# Side-chain changes in a nanobody against a Rufibacter DUF1795 protein

The target is a DUF1795 domain-containing protein from Rufibacter.

Target sequence: MNRTYLIALLVPFLFAFAPPKLKKVTVAKNVALSIPQNFEVMPDDGIAREYPAARKPLGIYTSPDGQIDISVNQRESTFPANDLDMLLPFYKASIQRMFTEVQFLKEEKQKINGRDFLVYEFVSTVRDERSTRSLAPVRKYTLIQYTFLKGQMVIFSFNAPAQLQNQWQETARAVMATASVK

Starting nanobody, numbered sequentially along the chain: QVQLVESGGGSVQAGGSLRLSCAASGQISDIAVMGWFRQAPGKEREGVAALNLLDGQTYYADSVKGRFTVSLDNAKNTVYLQMNSLKPEDTALYYCAALESRDDTTSPGDILLYWGQGTQVTVSA

In silico complex, binder last:
Amino acid sequence: MNRTYLIALLVPFLFAFAPPKLKKVTVAKNVALSIPQNFEVMPDDGIAREYPAARKPLGIYTSPDGQIDISVNQRESTFPANDLDMLLPFYKASIQRMFTEVQFLKEEKQKINGRDFLVYEFVSTVRDERSTRSLAPVRKYTLIQYTFLKGQMVIFSFNAPAQLQNQWQETARAVMATASVK
Amino acid sequence: QVQLVESGGGSVQAGGSLRLSCAASGQISDIAVMGWFRQAPGKEREGVAALNLLDGQTYYADSVKGRFTVSLDNAKNTVYLQMNSLKPEDTALYYCAALESRDDTTSPGDILLYWGQGTQVTVSA
């Protein structure tokens, strides 16, 4: 074994910190995203169990072990489309309200594939404070982004258990950078 | 349900001041943001100022920054917009808006927005 290949053999662990190869999915006629190659479409019975019909997402993609999910949703927008900068506090507060605690890593407007998005990256905690028997808090890593159409918004969300953040953070950012809404 | 009632609109000469009030009532415990929007004749509605009730952070449109101040009277559940150094281009119908943050973790981005009926501000040259 050569000295260079001993260094290169340590480099095979670089695959542990490189994002997986991505595959493009057409979520809707005007909506596309690239997801990890081994991710699967959530089956209809799984979607029906987790999501009421009125709130059914355009697409749900999961890791084979079910720990990581990517969702795409389309909703009616109640805000004027030309006030994107003034929407930042509204969606930040919505996120803050959903969880016991939120630690923001990112809260900003970004241009992604020619379209403006509100982007939030955060770690959340949910505690059940009313239990006489304390359950462990649920902690999640989320990268979520919103873009706006005429009267509509499209929401891309990447969710992982917080203990998997370091493993998945680069992949989440890579996935979200491929979001396309036309 | 949440009800928003604006008051304090009126007519003033350029350089004058007005204070708008927005009183919130009903099921207000889940209100997370209160803000002000305006619509001038022939223009689209635009954001003016907002207050995040969870962290106290304030936000302003560039056109009003340094002239307008948003604040909260928590005891009265009332948000104010102090408008100083008013200009004719501030003439508009001013709306209060409130965001109810829903406690539904299965529907990310599901928000509920309430609007007041508006109060007219007219600034003459």

No experiment stands behind these structures or binding outcomes; all are computed predictions.

## Ser101Val and Ser107His

With the CDR3 changes Ser101Val and Ser107His, the binder is predicted to outperform the starting design, our initial reference. Val101 keeps serine's contact with target Arg97, adds a backbone hydrogen bond to it, and reaches Ser94 on the same helix. Ser107 only grazes target Arg55, whereas His107 rests against Ile155.

Nearby, binder Asp103 gains a salt bridge to Arg97, Thr105 meets Met98, and the Pro108 backbone hydrogen-bonds to Ser94. The loop seems better seated, though neither change can be credited alone. This variant becomes the reference.

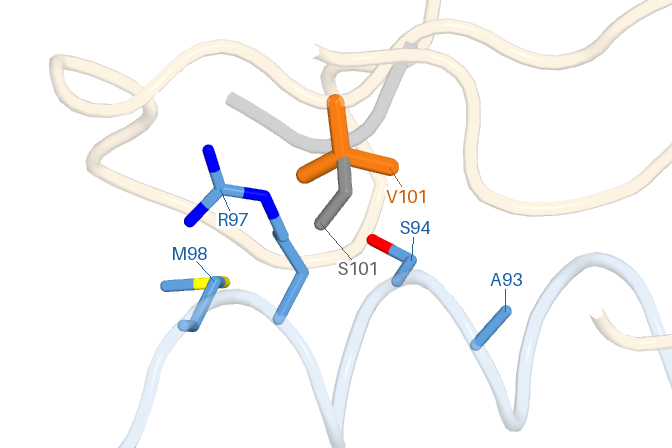
Ser101Val beside target Ala93, Ser94, Arg97 and Met98, with the old side chain gray, the new one orange and target residues blue. The close-ups each come from a single predicted structure, whose polar contacts are dashed; the description keeps to bonds found in a majority of the models.

## Pro108Ala

Compared with the reference, Pro108Ala in CDR3 produces much looser predicted binding. Proline lies against target Ile95 and Met98 while its backbone bonds to Ser94. Alanine only brushes Met98 and Tyr146, and binder Thr105 and His107 lose their packing too. Proline's ring probably both fills a hydrophobic spot and holds the loop in shape, so it stays.

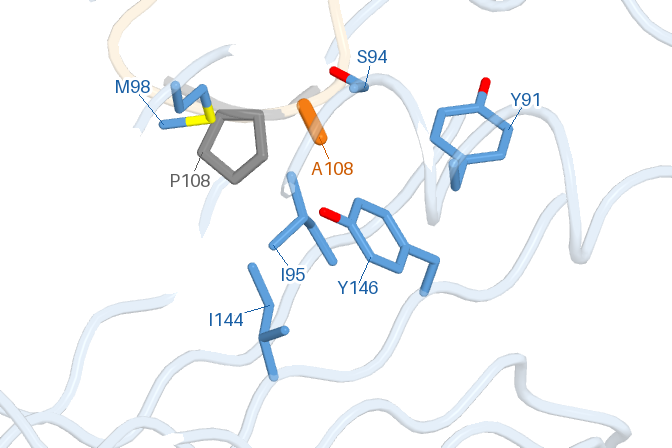
Pro108Ala with target Ser94, Ile95, Met98 and Tyr146.

## Tyr59Trp

Tyr59Trp in CDR2 is predicted to reduce affinity. Tyrosine rests on target Pro89, and the larger tryptophan covers Asp85 and Met86 as well. Binder Phe37 also reaches Met86. These added contacts do not explain the decline, but they show that touching more of the target is no guarantee of improvement. Tyr59 is retained.

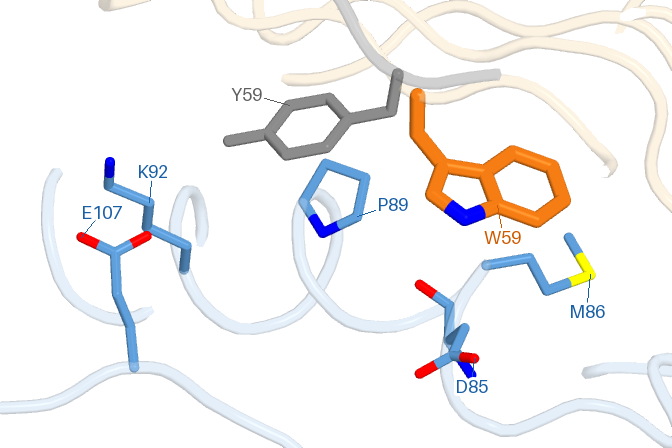
Tyr59Trp near target Asp85, Met86 and Pro89.

## Asp30Ala, Asp103Glu and Asp110Leu

The modelled grip of the Asp30Ala, Asp103Glu and Asp110Leu variant loosens sharply. In the reference, Asp30 in CDR1 and Asp103 in CDR3 form salt bridges with target Arg97, while Asp110 in CDR3 pairs with Arg75. Alanine and leucine have no charge to offer, and Glu103 finds no lasting partner.

A new bridge from binder Asp104 to target Arg55 does not rescue the design. Lost charge pairing is a plausible cause, although the blame cannot be divided among the changes. None is kept.

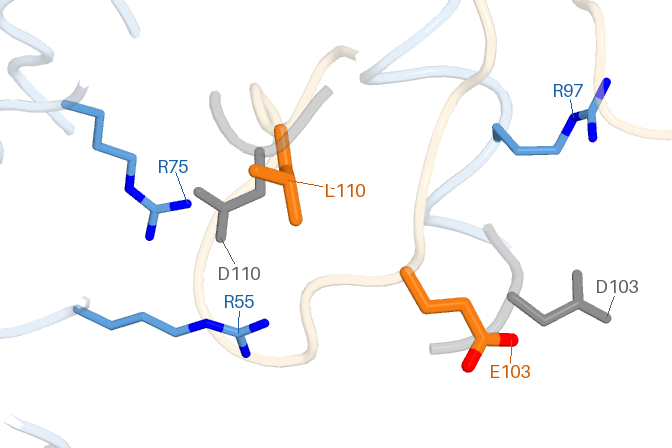
Asp110Leu and Asp103Glu with target Arg55, Arg75 and Arg97.

## Ala50Met, Thr106Gln and Asp110Gln

Together, Ala50Met, Thr106Gln and Asp110Gln leave the predicted stability of the complex about unchanged. In CDR2, Met50 extends alanine's contact with target Phe90 to Met86 and Pro89. In CDR3, neither glutamine engages the target steadily, so Thr106's hydrogen bond to Arg55 and Asp110's bridge to Arg75 disappear, as does the Asp103 bridge. Extra hydrophobic packing may offset the polar losses. The reference stands.

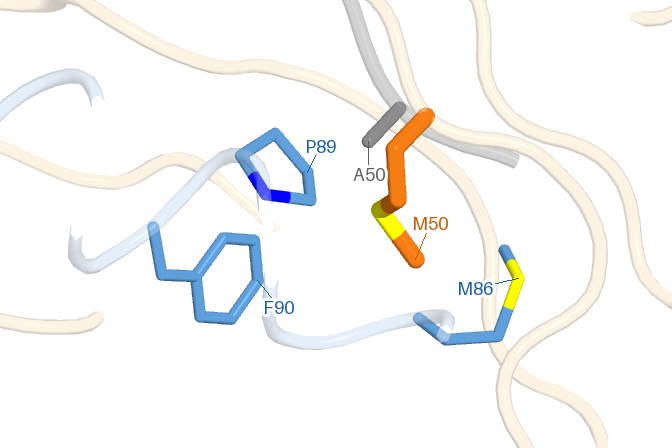
Ala50Met beside target Met86, Pro89 and Phe90.

## Asp110Glu and Ile111Leu

With Asp110Glu and Ile111Leu in CDR3, the binder is expected to hold the target far more loosely. Glu110 keeps the negative charge but gives up the Arg75 bridge, only skimming target Arg55 and Met153. Leu111 retains isoleucine's contact with target Tyr91 but loses Phe79, and binder Asp103 and Thr105 also let go. Even conservative changes can apparently unsettle this loop, and both are dropped.

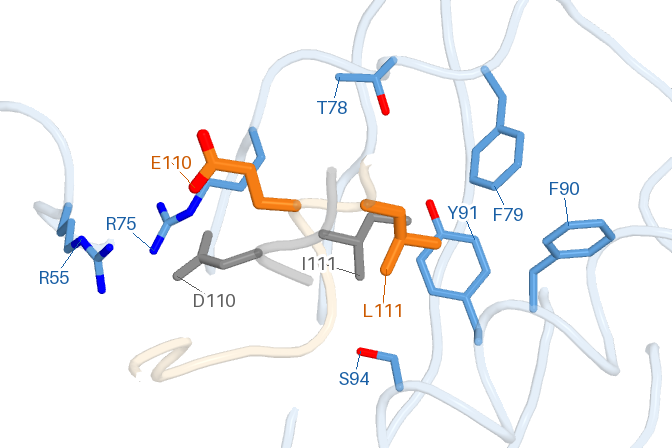
Ile111Leu and Asp110Glu with target Arg55, Arg75, Phe79 and Tyr91.

## Asp103Phe

Carrying Asp103Phe alone, the binder is predicted to underperform the reference. The CDR3 aspartate pairs with target Arg97, whereas phenylalanine hardly reaches it. An aromatic ring can stack on arginine, but this one appears to surrender a salt bridge without making such a replacement. Asp103 stays.

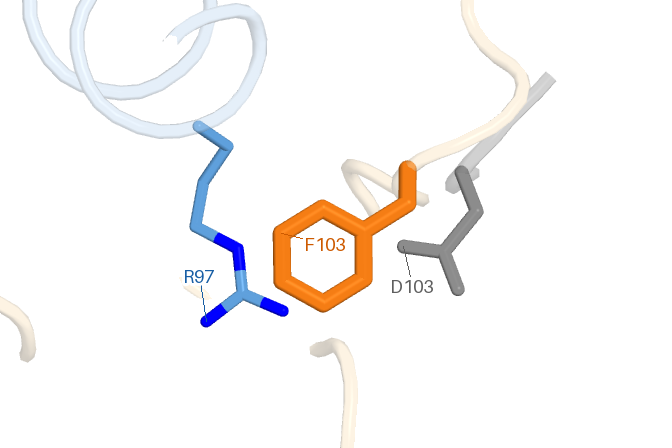
Asp103Phe next to target Arg97.

## Asp110Gln

Asp110Gln by itself produces looser computed binding than the reference. The neutral amide cannot form the salt bridge to target Arg75 and makes no steady contact. Binder Asp103, Thr105 and His107 lose their partners too, suggesting that Asp110 helps position the loop. Since the same change is tolerated alongside Ala50Met and Thr106Gln, one or both of those probably compensate. The aspartate is retained.

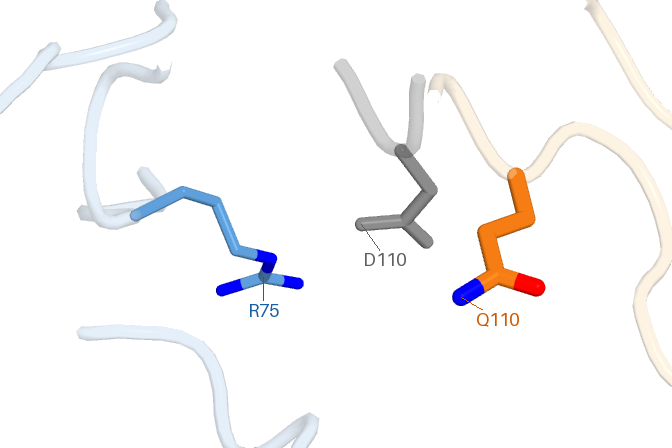
Asp110Gln next to target Arg75.

## Ala50Gly and Asp110Tyr

The pair Ala50Gly and Asp110Tyr is predicted to reduce affinity greatly. Glycine removes the CDR2 methyl group that touches target Phe90. Tyr110 trades the Arg75 bridge for glancing contacts with target Arg55, Ser94 and Met98.

Binder His107 picks up a hydrogen bond to Arg75, but Asp103, Thr105 and the Pro108 backbone lose their hold on the target helix. Both the missing packing and the missing charge may contribute. Neither change is kept.

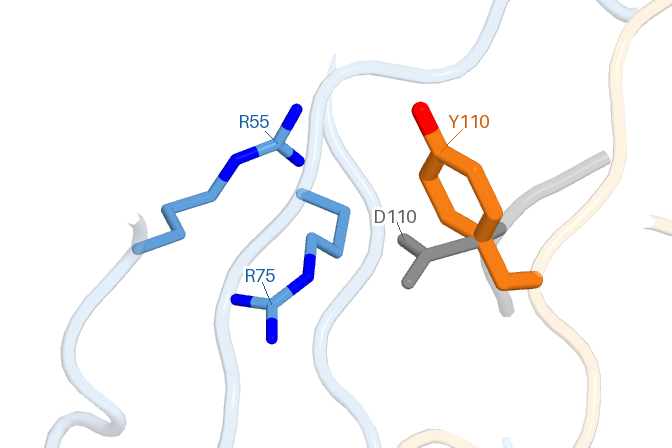
Asp110Tyr with target Arg55 and Arg75.

## Ile111Val

The predicted grip of the Ile111Val variant neither tightens nor loosens appreciably. Isoleucine packs against target Phe79 and Tyr91, while the shorter valine only brushes Tyr91 and Ser94. Binder Leu113 loses Phe90, but Asp110 gains a bridge to Arg55 and Phe37 reaches Pro80, perhaps balancing the losses.

Contact between position 111 and Phe79 therefore seems dispensable, and is unlikely to explain the earlier Ile111Leu variant by itself. The reference keeps isoleucine.

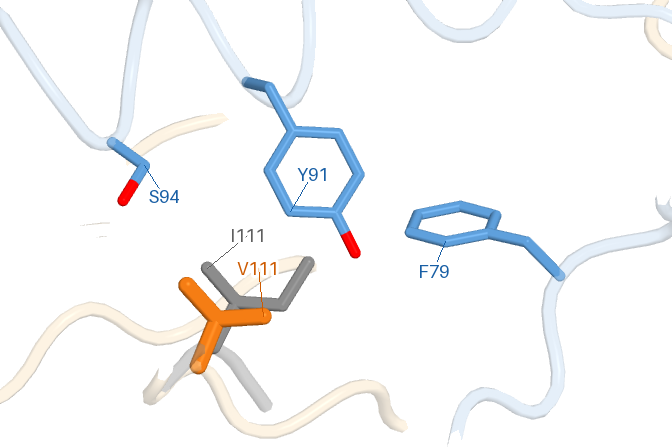
Ile111Val beside target Phe79, Tyr91 and Ser94.

## Asp110Glu

On its own, Asp110Glu destabilizes the modelled complex. Glutamate loses the bridge to target Arg75 and settles on no other partner, while binder Thr105, His107 and the Pro108 backbone also lose contacts. With the charge unchanged, the extra methylene is the likely problem: this site seems to need a carboxylate at aspartate's reach. The decline is smaller than when Ile111Leu accompanies it, but Asp110 stays.

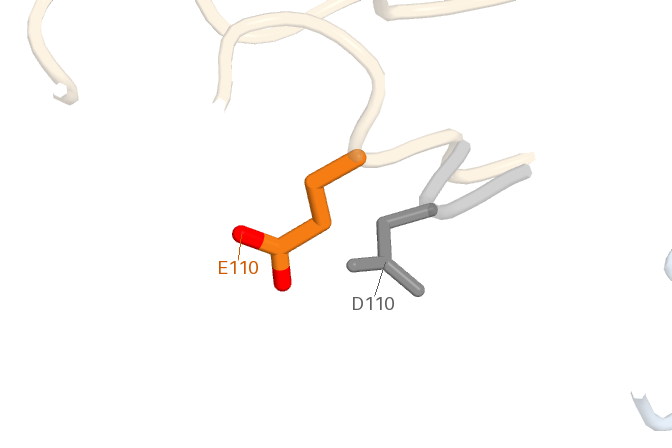
Asp110Glu, with the old binder laid onto the new pose and no target residue close enough to draw.

## Thr106Ile and Pro108Met

With Thr106Ile and Pro108Met in CDR3, the binder is expected to bind more loosely. Ile106 lacks the hydroxyl that bonds to target Arg55 and lies against Phe99 instead. Met108 moves to Arg55, abandoning proline's contacts with Ser94, Ile95 and Met98. Binder Asp103, Thr105 and His107 also disengage. As with alanine, removing proline may let the loop rearrange, though Thr106Ile could share the blame. Both changes are discarded.

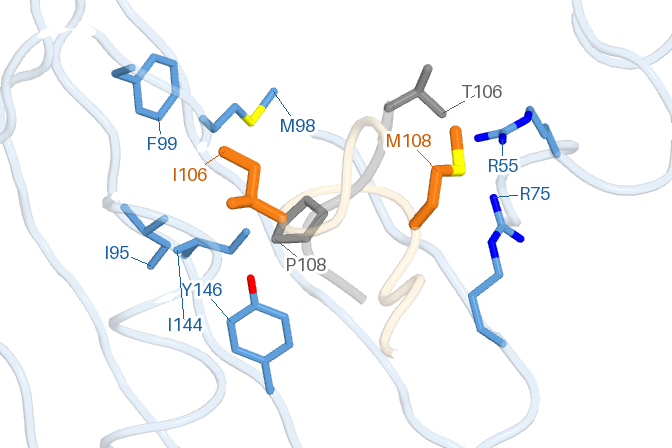
Pro108Met and Thr106Ile near target Arg55, Ile95, Met98 and Phe99, with the old binder laid onto the new pose.

## Leu113Tyr

With Leu113Tyr in CDR3, the binder is predicted to outperform the reference. Leucine touches target Phe79 and Phe90; tyrosine keeps Phe79 and turns to Ser77 in the same target loop. An aromatic ring with a polar tip plausibly suits this partly polar surface.

Elsewhere, binder Ala32, Val33 and Phe37 gain packing, while Leu54 and His107 lose some and Asp55 loses its bridge to target Lys92. The benefit may thus involve a wider adjustment. This variant becomes the reference.

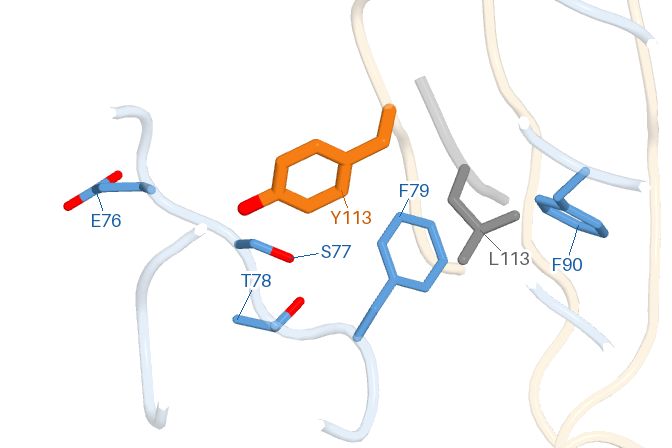
Leu113Tyr beside target Ser77, Phe79 and Phe90.

## Leu54Arg

Compared with the new reference, Leu54Arg in CDR2 produces tighter predicted binding. Leucine simply rests on target Gln96. Arginine preserves that packing and adds hydrogen bonds to the backbone of target Gln96, Phe99 and Thr100. Carbonyls at the end of a helix are often available to a long, positively charged donor, which may explain the gain. Arg54 is carried forward.

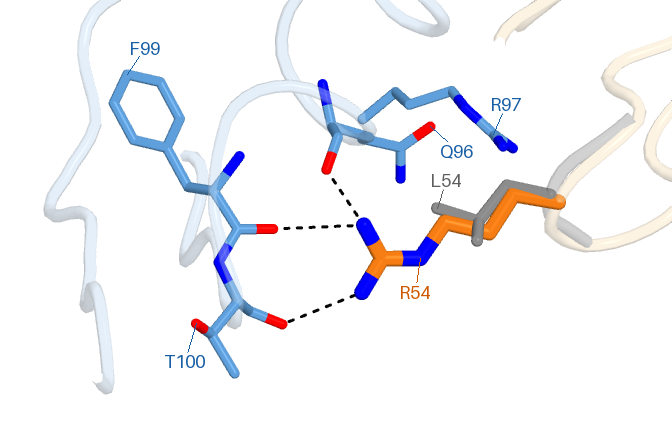
Leu54Arg with target Gln96, Arg97, Phe99 and Thr100.

## Val33Phe, Arg54Leu and Ala97Glu

The combination of Val33Phe, Arg54Leu and Ala97Glu is predicted to reduce affinity severely. In CDR1, Phe33 adds target Pro89 to valine's contacts with Phe90 and Ala93. Returning to Leu54 removes arginine's backbone hydrogen bonds. At the base of CDR3, binder Ala97 touches target Phe90, but Glu97 makes no stable contact.

Binder Phe37 also loses Phe79 and Met86, and Ala50 loses Met86. Beyond undoing the helpful arginine, the variant may crowd this hydrophobic patch or place an unpaired charge beside it. The reference is unchanged.

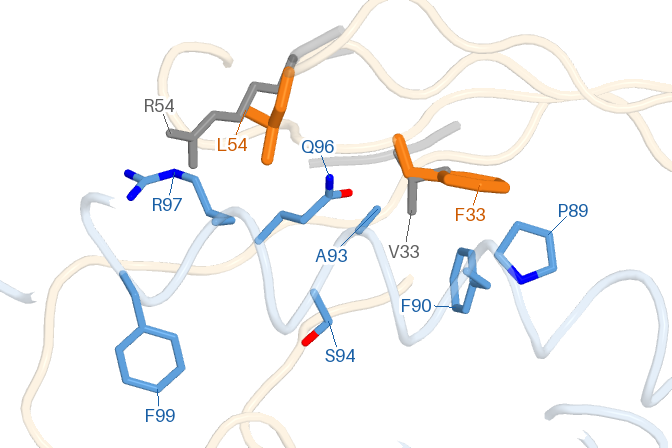
Arg54Leu and Val33Phe with target Pro89, Phe90, Ala93, Gln96 and Arg97.

## Val33Ala, Leu99Ile and Gly109Tyr

The modelled grip of the Val33Ala, Leu99Ile and Gly109Tyr variant tightens. Ala33 in CDR1 keeps target Phe90 but releases Ala93, and Ile99 in CDR3 keeps Phe79 and Phe90 but releases Tyr91. Gly109, also in CDR3, offers only a backbone hydrogen bond to target Arg75. Tyr109 instead packs against Asn73, Arg75, Ile144, Tyr146 and Ile155 on the target's strands, and hydrogen-bonds to Tyr51 and Asn73.

Binder Asp55 regains its Lys92 bridge, and Arg102 and Asp104 engage target Arg55. Meanwhile, Arg54 loses its bonds to Gln96 and Phe99, and Ser29 loses its bond to Arg97. Tyrosine's broad footprint is a tempting explanation, but no variant isolates it. All three changes are kept.

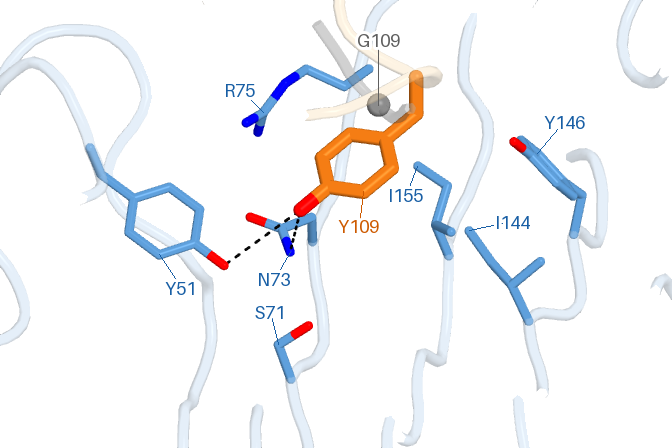
Gly109Tyr among target Tyr51, Asn73, Arg75, Ile144, Tyr146 and Ile155.

## The resulting design

The best design overall carries Val33Ala, Leu54Arg, Leu99Ile, Ser101Val, Ser107His, Gly109Tyr and Leu113Tyr. It is predicted to bind far better than the start, with a confidently modelled interface.

Final sequence: QVQLVESGGGSVQAGGSLRLSCAASGQISDIAAMGWFRQAPGKEREGVAALNLRDGQTYYADSVKGRFTVSLDNAKNTVYLQMNSLKPEDTALYYCAAIEVRDDTTHPYDILYYWGQGTQVTVSA

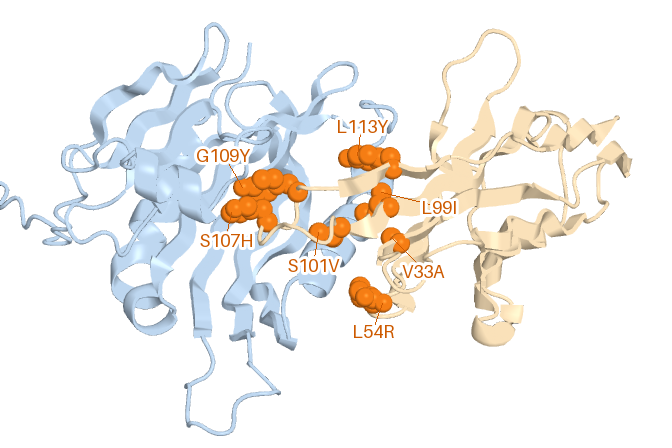
The final complex, with the target pale blue, the binder pale orange and side chains that differ from the start as orange spheres.

## What this target wants from a binder

The predictions favor hydrophobic cover for target Phe79, Met86 and Phe90, supplied by framework Phe37 together with Ala33, Ala50 and Ile99. Along the target helix, they favor Val101 against Ser94, Arg97 and Met98, and especially Pro108 against Ile95 and Met98.

Tyrosine appears to suit the mixed polar and nonpolar surfaces. Binder Tyr109 lies across the strands, while Tyr113 packs against target Ser77 and Phe79 and, in the final model, hydrogen-bonds to Tyr91 and the Glu76 backbone.

The target's basic residues are met by aspartates: binder Asp30 at Arg97, Asp55 at Lys92, Asp104 at Arg55, and Asp110 at Arg55 and Arg75. Asp110 has the most support, since even glutamate is a poorer substitute. Arginine is favored over leucine at binder position 54, and aspartate over phenylalanine at 103, although the polar contacts that first suggest why do not persist in the final model.

The predictions argue against replacing Pro108, lengthening or neutralizing Asp110, and enlarging Tyr59 to tryptophan. Less certainly, they discourage added bulk or unpaired charge at binder positions 33 and 97, beside target Phe90.